Student: The target is an HPt domain-containing protein from Ferrovibrio, possibly just one domain of it. The site is a helical surface with both hydrophobic and acidic side chains, and the binder is a 70-residue minibinder.

Target sequence: MRNKAQIIPNRGELKRKAVNYKTGMSIKLDEETLKKMEQLVENSSAEFLNETVESLKGLREALGRAATDPSARREVLDHIREEAFQIKGMGGVFGYPLLTEFAKSLHDFLKELEDLDELQQEIVSIHVDTLYVVVSHKIKGSGGPLEAQLRASLKAAVDKAKPGKPTP

Starting binder: VRRFRRLLYRLVPALKELEKEIKKEIKEALEDEGGDDEEEIEELEKIVKKADELVDEFEDVLREMRRERQ

This is the structural model for those sequences.
Amino acid sequence: MRNKAQIIPNRGELKRKAVNYKTGMSIKLDEETLKKMEQLVENSSAEFLNETVESLKGLREALGRAATDPSARREVLDHIREEAFQIKGMGGVFGYPLLTEFAKSLHDFLKELEDLDELQQEIVSIHVDTLYVVVSHKIKGSGGPLEAQLRASLKAAVDKAKPGKPTP
Amino acid sequence: VRRFRRLLYRLVPALKELEKEIKKEIKEALEDEGGDDEEEIEELEKIVKKADELVDEFEDVLREMRRERQ
């Protein structure tokens, strides 16, 4: 529960006639500061996207190590799980709900794993590629036809990769 | 991993400082002239609400990242 002090006083007794003229100026100043906050977040969004791209490049490199060195698989698993958790947390606050959704899917897939075999590496690779599409195309929507197509493509690719469950 | 936390460590305090500025300006505007214009008060409340929500969302993410690191 959030308990920030409310700064708007209980009003009703406030006097406004000459103040309407002045209050208009005060509202303009307050809106100017809110615009500064929005600009700060917007500038930070570009940094977030760049950091996410670098994170995804790092995950691809880690998958490559897991593919060629079985003794590295546990360390790679832990690394990818941690990065997926971070992307999940950041996506929503920067207005990329698909990053959160797909990173959550990846994190949930990984969180009970003890190793990262070849099939599991493929499922991770599919998630990483899907995340990369979202970031590189700056996809901010969640309910449109492109987003639905991305969800369906991820689900289909993951289902096809799982053992003992051939695609019907 | 450190890059996402570093971003939040810069962003959250900056947002909090701007939020304090918004609340201070609103308080001073209401106190200086005194008034009961419902429309102006509603607009000021919307501004405060947007600022609160923005700060709260980023603070929540930062708090979660600190817990996961434990």

Tutor: Two binder helices lie against that surface. All structures and binding effects here are computed estimates, untested by experiment.

Student: If the binder carries isoleucine in place of Leu7, arginine in place of Glu25 and tyrosine in place of Glu68, does binding get stronger?

Tutor: Yes, it is predicted to get much stronger. In the first helix, Ile7 keeps the leucine's contacts and adds target Ser44, Glu51 and Met90. Glu25 sits unfavorably near target Asp30, whereas Arg25 hydrogen-bonds to target Thr33. In the tail, Tyr68 keeps target Phe85, adds Glu82 and hydrogen-bonds to His107. The pose also shifts, and the credit cannot be divided. This variant becomes the incumbent, the best so far and the basis for further edits.

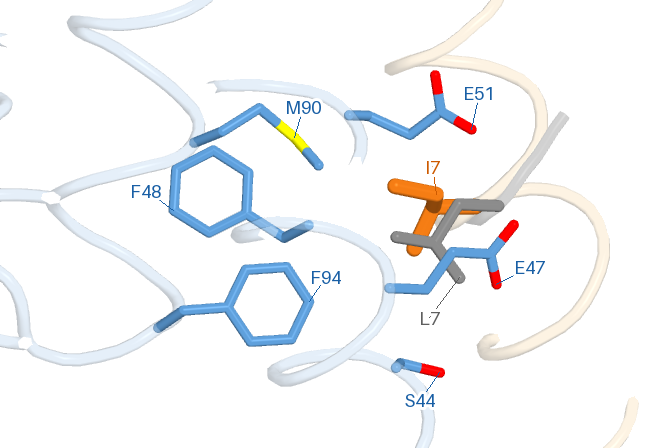
Isoleucine (orange, new) in place of Leu7 (gray, old), with target residues including Phe48, Met90 and Phe94 in blue. Only one of the repeated predictions is pictured each time, with dashes for its possible hydrogen bonds; the text follows the consensus of the predictions, so the two can differ.

Student: Is glutamine in place of Leu11 likely to strengthen binding?

Tutor: No, it is predicted to weaken it greatly. Leu11 rests against target Leu40, Ser44 and Phe94, and with glutamine no reliable binding arrangement emerges. A polar amide probably suits that greasy patch poorly.

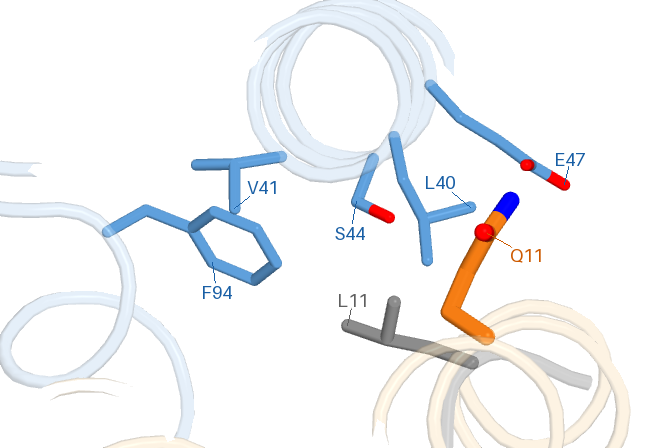
Glutamine in place of Leu11, with target Leu40, Ser44 and Phe94.

Student: Do isoleucine in place of Asp37 and lysine in place of Glu40 push affinity up or down?

Tutor: Far down, in the prediction. Neither side chain at binder position 37, in the second helix, makes a lasting contact. Lys40 still touches target Ser26 but loses the glutamate's hydrogen bond, which may be part of the cost.

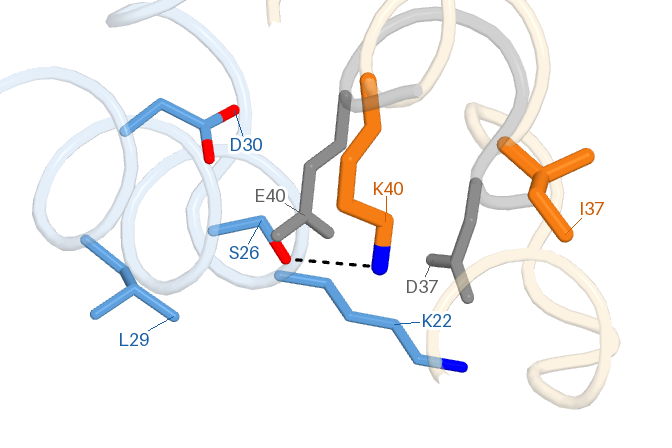
Isoleucine in place of Asp37 and lysine in place of Glu40, with target Lys22 and Ser26.

Student: With valine in place of Leu18, tryptophan in place of Glu33 and leucine in place of Phe58, would binding strengthen?

Tutor: No, predicted binding weakens instead. Val18 keeps target Lys36 and Met37. Trp33, in the connecting loop, trades a salt bridge with target Lys22 for packing, and Leu58 holds target Val93 but loses Phe94. Either loss could matter.

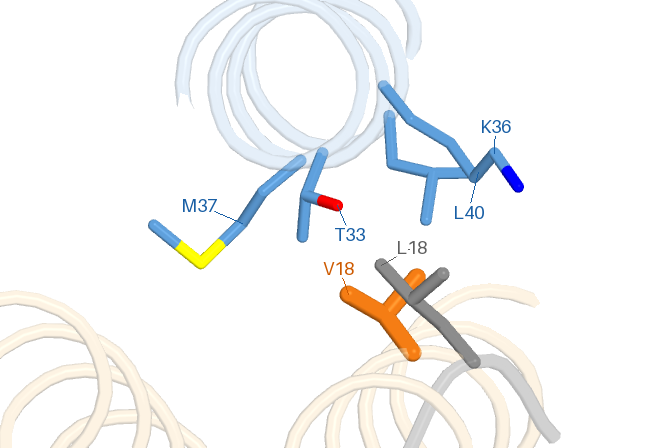
Valine in place of Leu18, with target Lys36 and Met37.

Student: Are glycines in place of Asp36 and Asp37, with arginine in place of Tyr68, likely to help?

Tutor: No, the variant is expected to bind far more weakly. Arg68 retains target Phe85 but gives up Glu82 and His107. The glycines, like the aspartates, hardly meet the target, though they could loosen the start of the second helix.

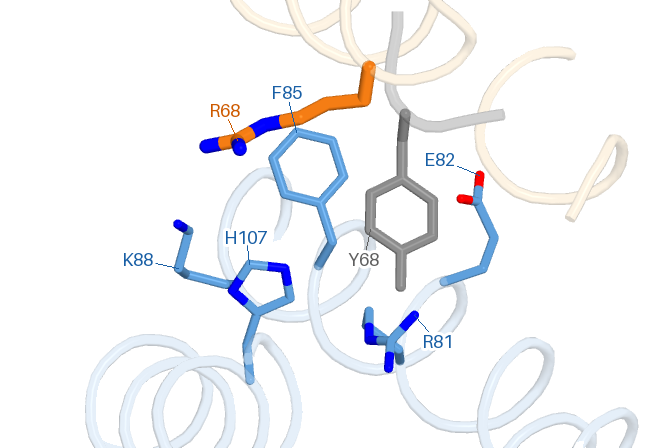
Arginine in place of Tyr68, with target Glu82, Phe85 and His107.

Student: Which way do lysine in place of Glu40 and asparagine in place of Val61 move affinity?

Tutor: Sharply down, as modeled. Lys40 again lacks the hydrogen bond to target Ser26. Val61 packs against target Gly89 and Val93; asparagine keeps Val93 and hydrogen-bonds to the Gly89 backbone, but binder Phe58 loses target Phe94. The new bond apparently cannot offset the losses.

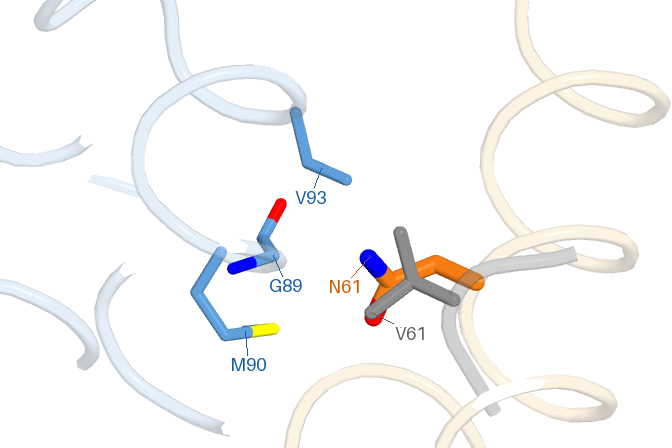
Asparagine in place of Val61, with target Gly89 and Val93.

Student: If the binder has serine in place of Met65, does it bind more tightly?

Tutor: No, the prediction is far weaker, with no dependable placement on the target. Met65 reaches from the second helix to target Gln86 and Met90, and serine is presumably too short and polar to fill that space.

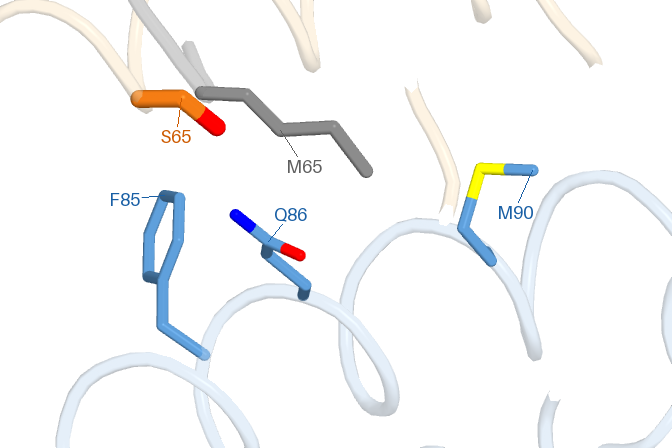
Serine in place of Met65, with target Gln86 and Met90.

Student: Is methionine in place of Phe4 likely to improve binding?

Tutor: No, a large loss is predicted. Phe4 nestles among target Phe48, Glu51, Thr52, Ser55, Gln86, Ile87 and Met90. Methionine keeps all but Ser55, while binder Val61 loses target Val93. A flexible chain probably fills this pocket less well than a flat ring.

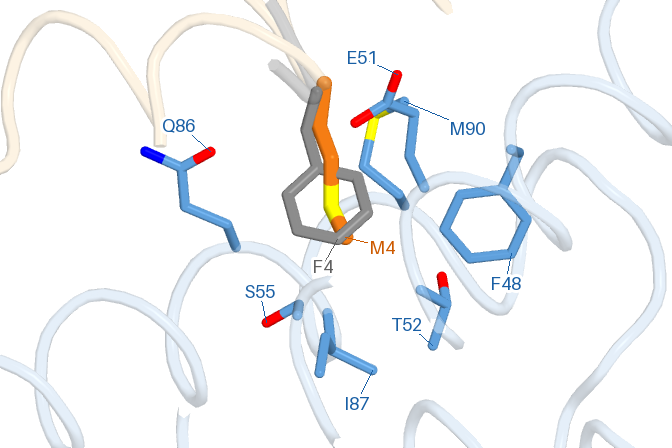
Methionine in place of Phe4, with target Phe48, Ser55, Ile87 and Met90.

Student: Do isoleucines in place of Leu15 and Leu44, plus methionine in place of Ala51, raise or lower affinity?

Tutor: They lower predicted affinity greatly. Binder position 15 still only grazes the target, and position 44 still touches target Asp30. Met51 gains packing against target Met37, but binder Ile47 and Lys50 lose theirs, so crowding is one possibility.

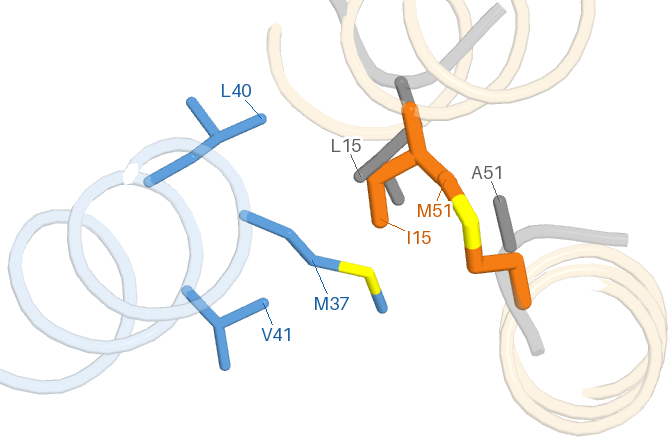
Isoleucine in place of Leu15 and methionine in place of Ala51, with target Met37, Leu40 and Val41.

Student: Would binding get stronger with histidine in place of Tyr68?

Tutor: No, it is predicted to get much weaker. Histidine keeps target Phe85 and hydrogen-bonds to Glu82, but loses His107. This lone edit suggests that tyrosine's longer reach and hydroxyl matter.

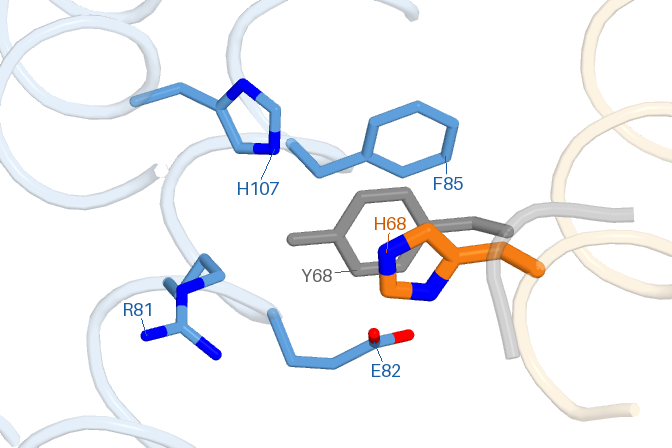
Histidine in place of Tyr68, with target Glu82, Phe85 and His107.

Student: Are methionine in place of Leu54 and tryptophan in place of Tyr68 likely to strengthen binding?

Tutor: No, modeled binding is far worse, and the complex is too uncertain to interpret. In the incumbent, Leu54 just brushes target Val41, while Tyr68 bonds to target His107. Tryptophan lacks that hydroxyl, but this variant cannot separate the edits.

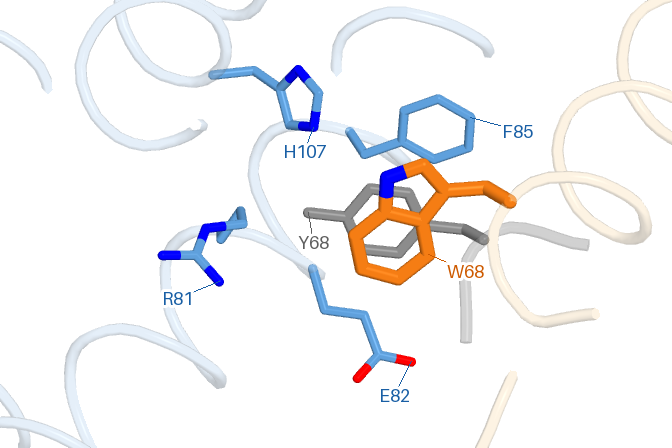
Tryptophan in place of Tyr68, with target Glu82, Phe85 and His107.

Student: Does affinity go up or down with arginine in place of Leu11 and glycine in place of Ala14?

Tutor: Steeply down, by prediction, with no convincing pose. Both original residues touch target Leu40. Arginine brings charge to a hydrophobic patch, echoing the glutamine variant, and glycine may also destabilize the first helix.

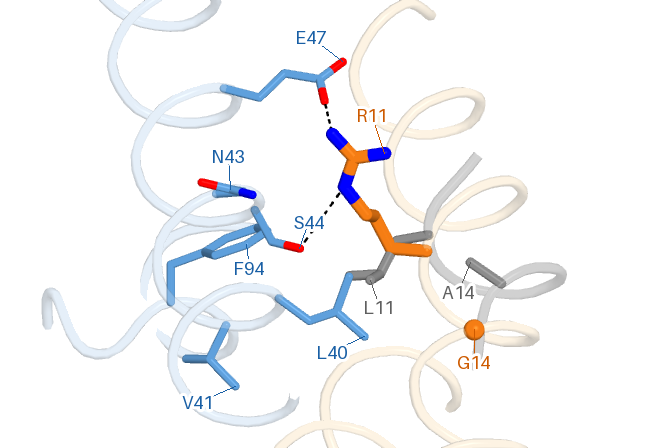
Arginine in place of Leu11 and glycine in place of Ala14, with target Leu40, Ser44 and Phe94.

Student: With glutamate in place of Arg3, leucine in place of Met65 and lysine in place of Tyr68, would binding tighten?

Tutor: No, it is computed to weaken greatly, again without a trustworthy pose. Arg3 forms salt bridges with target Glu51 and Glu83, which would probably repel glutamate. The other edits remove side chains that contact target Met90 and His107, so the cause stays unresolved.

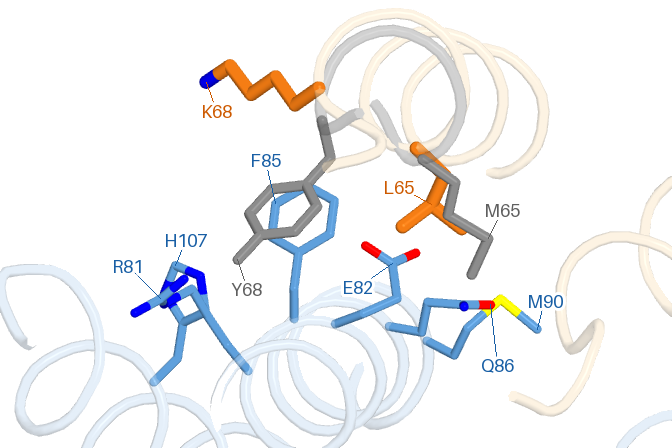
Leucine in place of Met65 and lysine in place of Tyr68, with target Phe85, Met90 and His107.

Student: Are arginine in place of Glu43 and leucine in place of Ile47 likely to help?

Tutor: Yes, stronger binding is predicted. In the second helix, Glu43 scarcely touches target Asp30, whereas arginine forms a salt bridge with it and hydrogen-bonds to Ser26. Leu47 keeps target Leu34 and exchanges Met37 for Asp30 and Thr33. Charge matching and repacking may both contribute, and both edits join the incumbent.

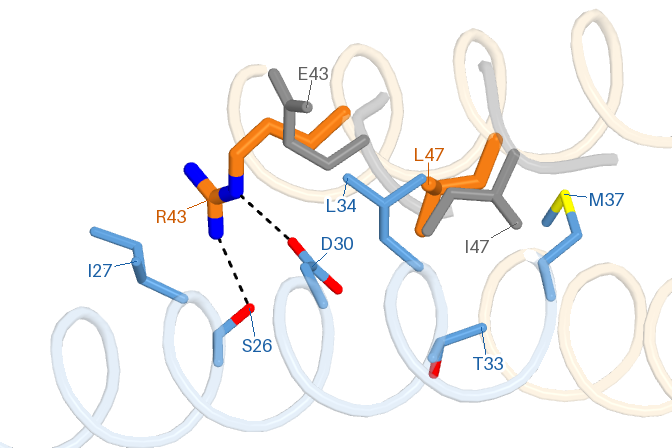
Arginine in place of Glu43 and leucine in place of Ile47, with target Ser26, Asp30, Thr33 and Leu34.

Student: Which way does affinity move with asparagine in place of Arg25, methionine in place of Tyr68 and lysine in place of Arg69?

Tutor: Down, in the model, and the pose shifts. Asn25 has a hydrogen bond to target Asp30 where arginine has a salt bridge. Met68 keeps only target Phe85, and Lys69 loses the salt bridge to target Glu82. Any of these could contribute.

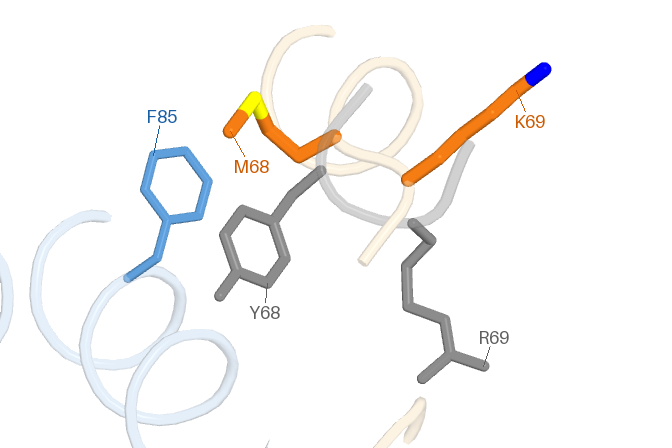
Methionine in place of Tyr68 and lysine in place of Arg69, with target Phe85 and the old binder overlaid on the new pose.

Student: If the binder carries lysine in place of Glu57, does binding get stronger?

Tutor: Yes, it is predicted to strengthen. From the second helix, Glu57 only skims target Val93, while lysine hydrogen-bonds to its backbone. That probably explains the gain, since lysine can donate to a carbonyl and glutamate cannot. The incumbent takes this edit.

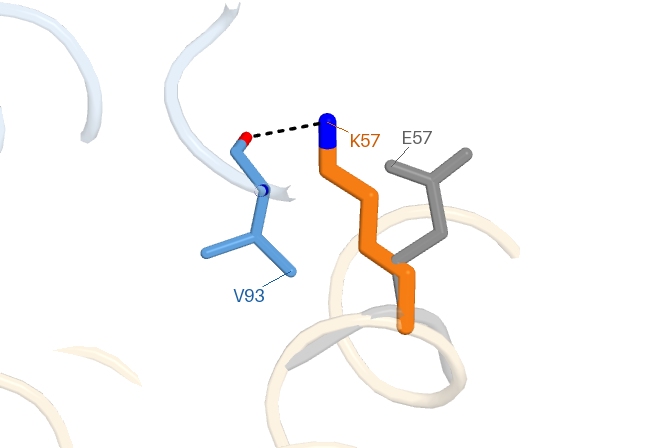
Lysine in place of Glu57, with target Val93.

Student: Is methionine in place of Leu54, by itself, likely to improve binding?

Tutor: No, a large drop is predicted. Leu54 now packs against target Met37 and Val41. Methionine keeps only Val41, and binder Arg43 loses its bond to target Ser26. Leucine's branched shape seems to fit better.

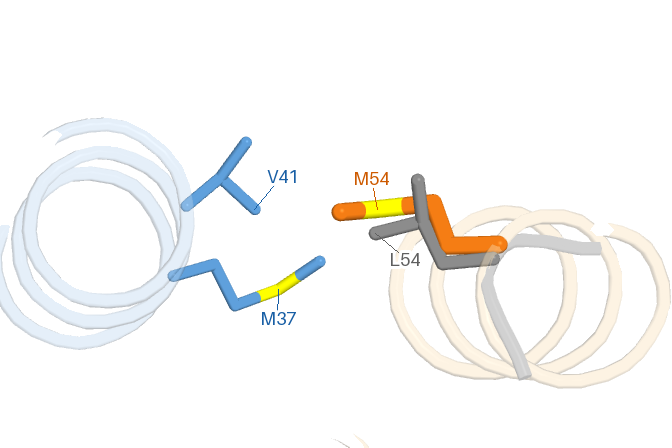
Methionine in place of Leu54, with target Met37 and Val41.

Student: Do proline in place of Ala14 and glutamine in place of Leu47 push affinity up or down?

Tutor: Far down, as computed. Pro14 still touches target Leu40, but proline tends to distort helices. Gln47 keeps target Leu34 while losing Asp30 and Thr33, and binder Arg25 loses its salt bridge to Asp30. Either edit could be responsible.

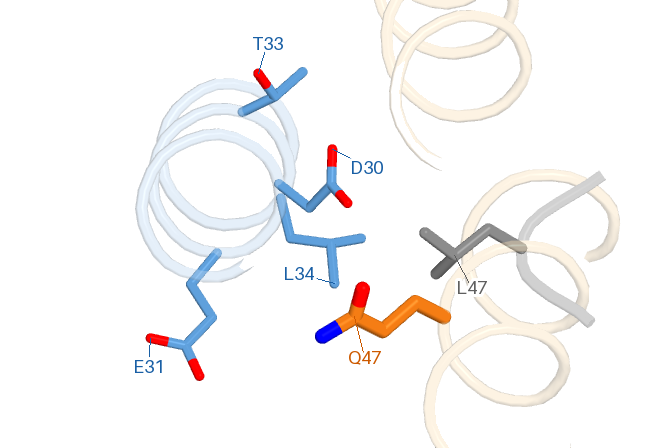
Glutamine in place of Leu47, with target Asp30, Thr33 and Leu34.

Student: Would tyrosine in place of Phe4 make binding stronger?

Tutor: No, predicted binding stays about the same. Tyrosine keeps most of the pocket and hydrogen-bonds to target Thr52, but loses Glu51 and Ser55. Set beside methionine, this suggests the ring is what matters. The incumbent retains Phe4.

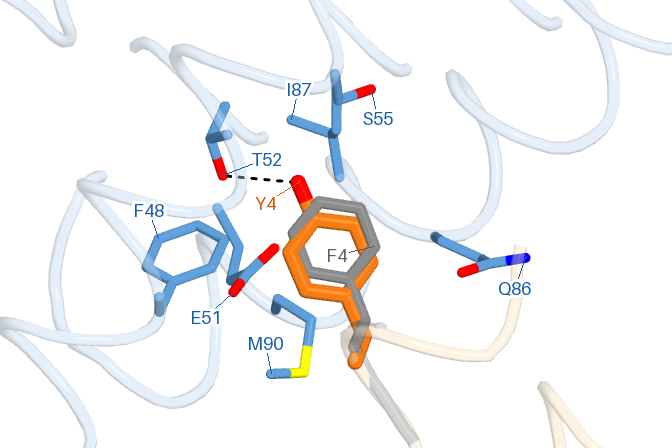
Tyrosine in place of Phe4, with target Phe48, Thr52 and Met90.

Student: Which design is best overall?

Tutor: The incumbent with Ile7, Arg25, Arg43, Leu47, Lys57 and Tyr68. It has a confidently modeled interface and is predicted to bind far better than the start.

Final binder: VRRFRRILYRLVPALKELEKEIKKRIKEALEDEGGDDEEEIERLEKLVKKADELVDKFEDVLREMRRYRQ

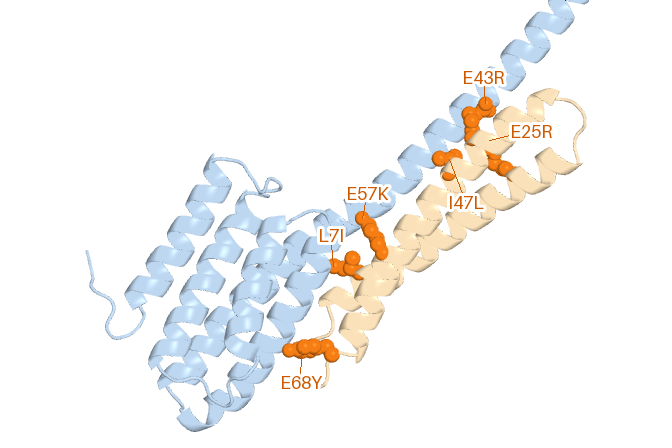
The final complex, with the target pale blue, the binder pale orange and side chains that differ from the start as orange spheres.

Student: What does this target want from a binder?

Tutor: The predictions favor a well-fitted hydrophobic core: an aromatic ring at binder position 4 in the pocket by target Phe48, leucine at 11 against Leu40 and Phe94, leucine at 54 against Met37 and Val41, and methionine at 65 against Met90. Binder Ile7, Leu47, Phe58 and Val61 extend that packing, though none is tested alone.

At the edges, they favor tyrosine at binder position 68 reaching target His107 and lysine at 57 for the target's Val93 backbone. On evidence from combined edits, they also favor arginines at 25 and 43 beside target Asp30, and at 3 and 69 beside the target's glutamates.

They argue against polar or undersized side chains in the core, methionine as a stand-in at binder positions 4 or 54, and probably against negative charge facing the acidic patches or glycine and proline within the helices.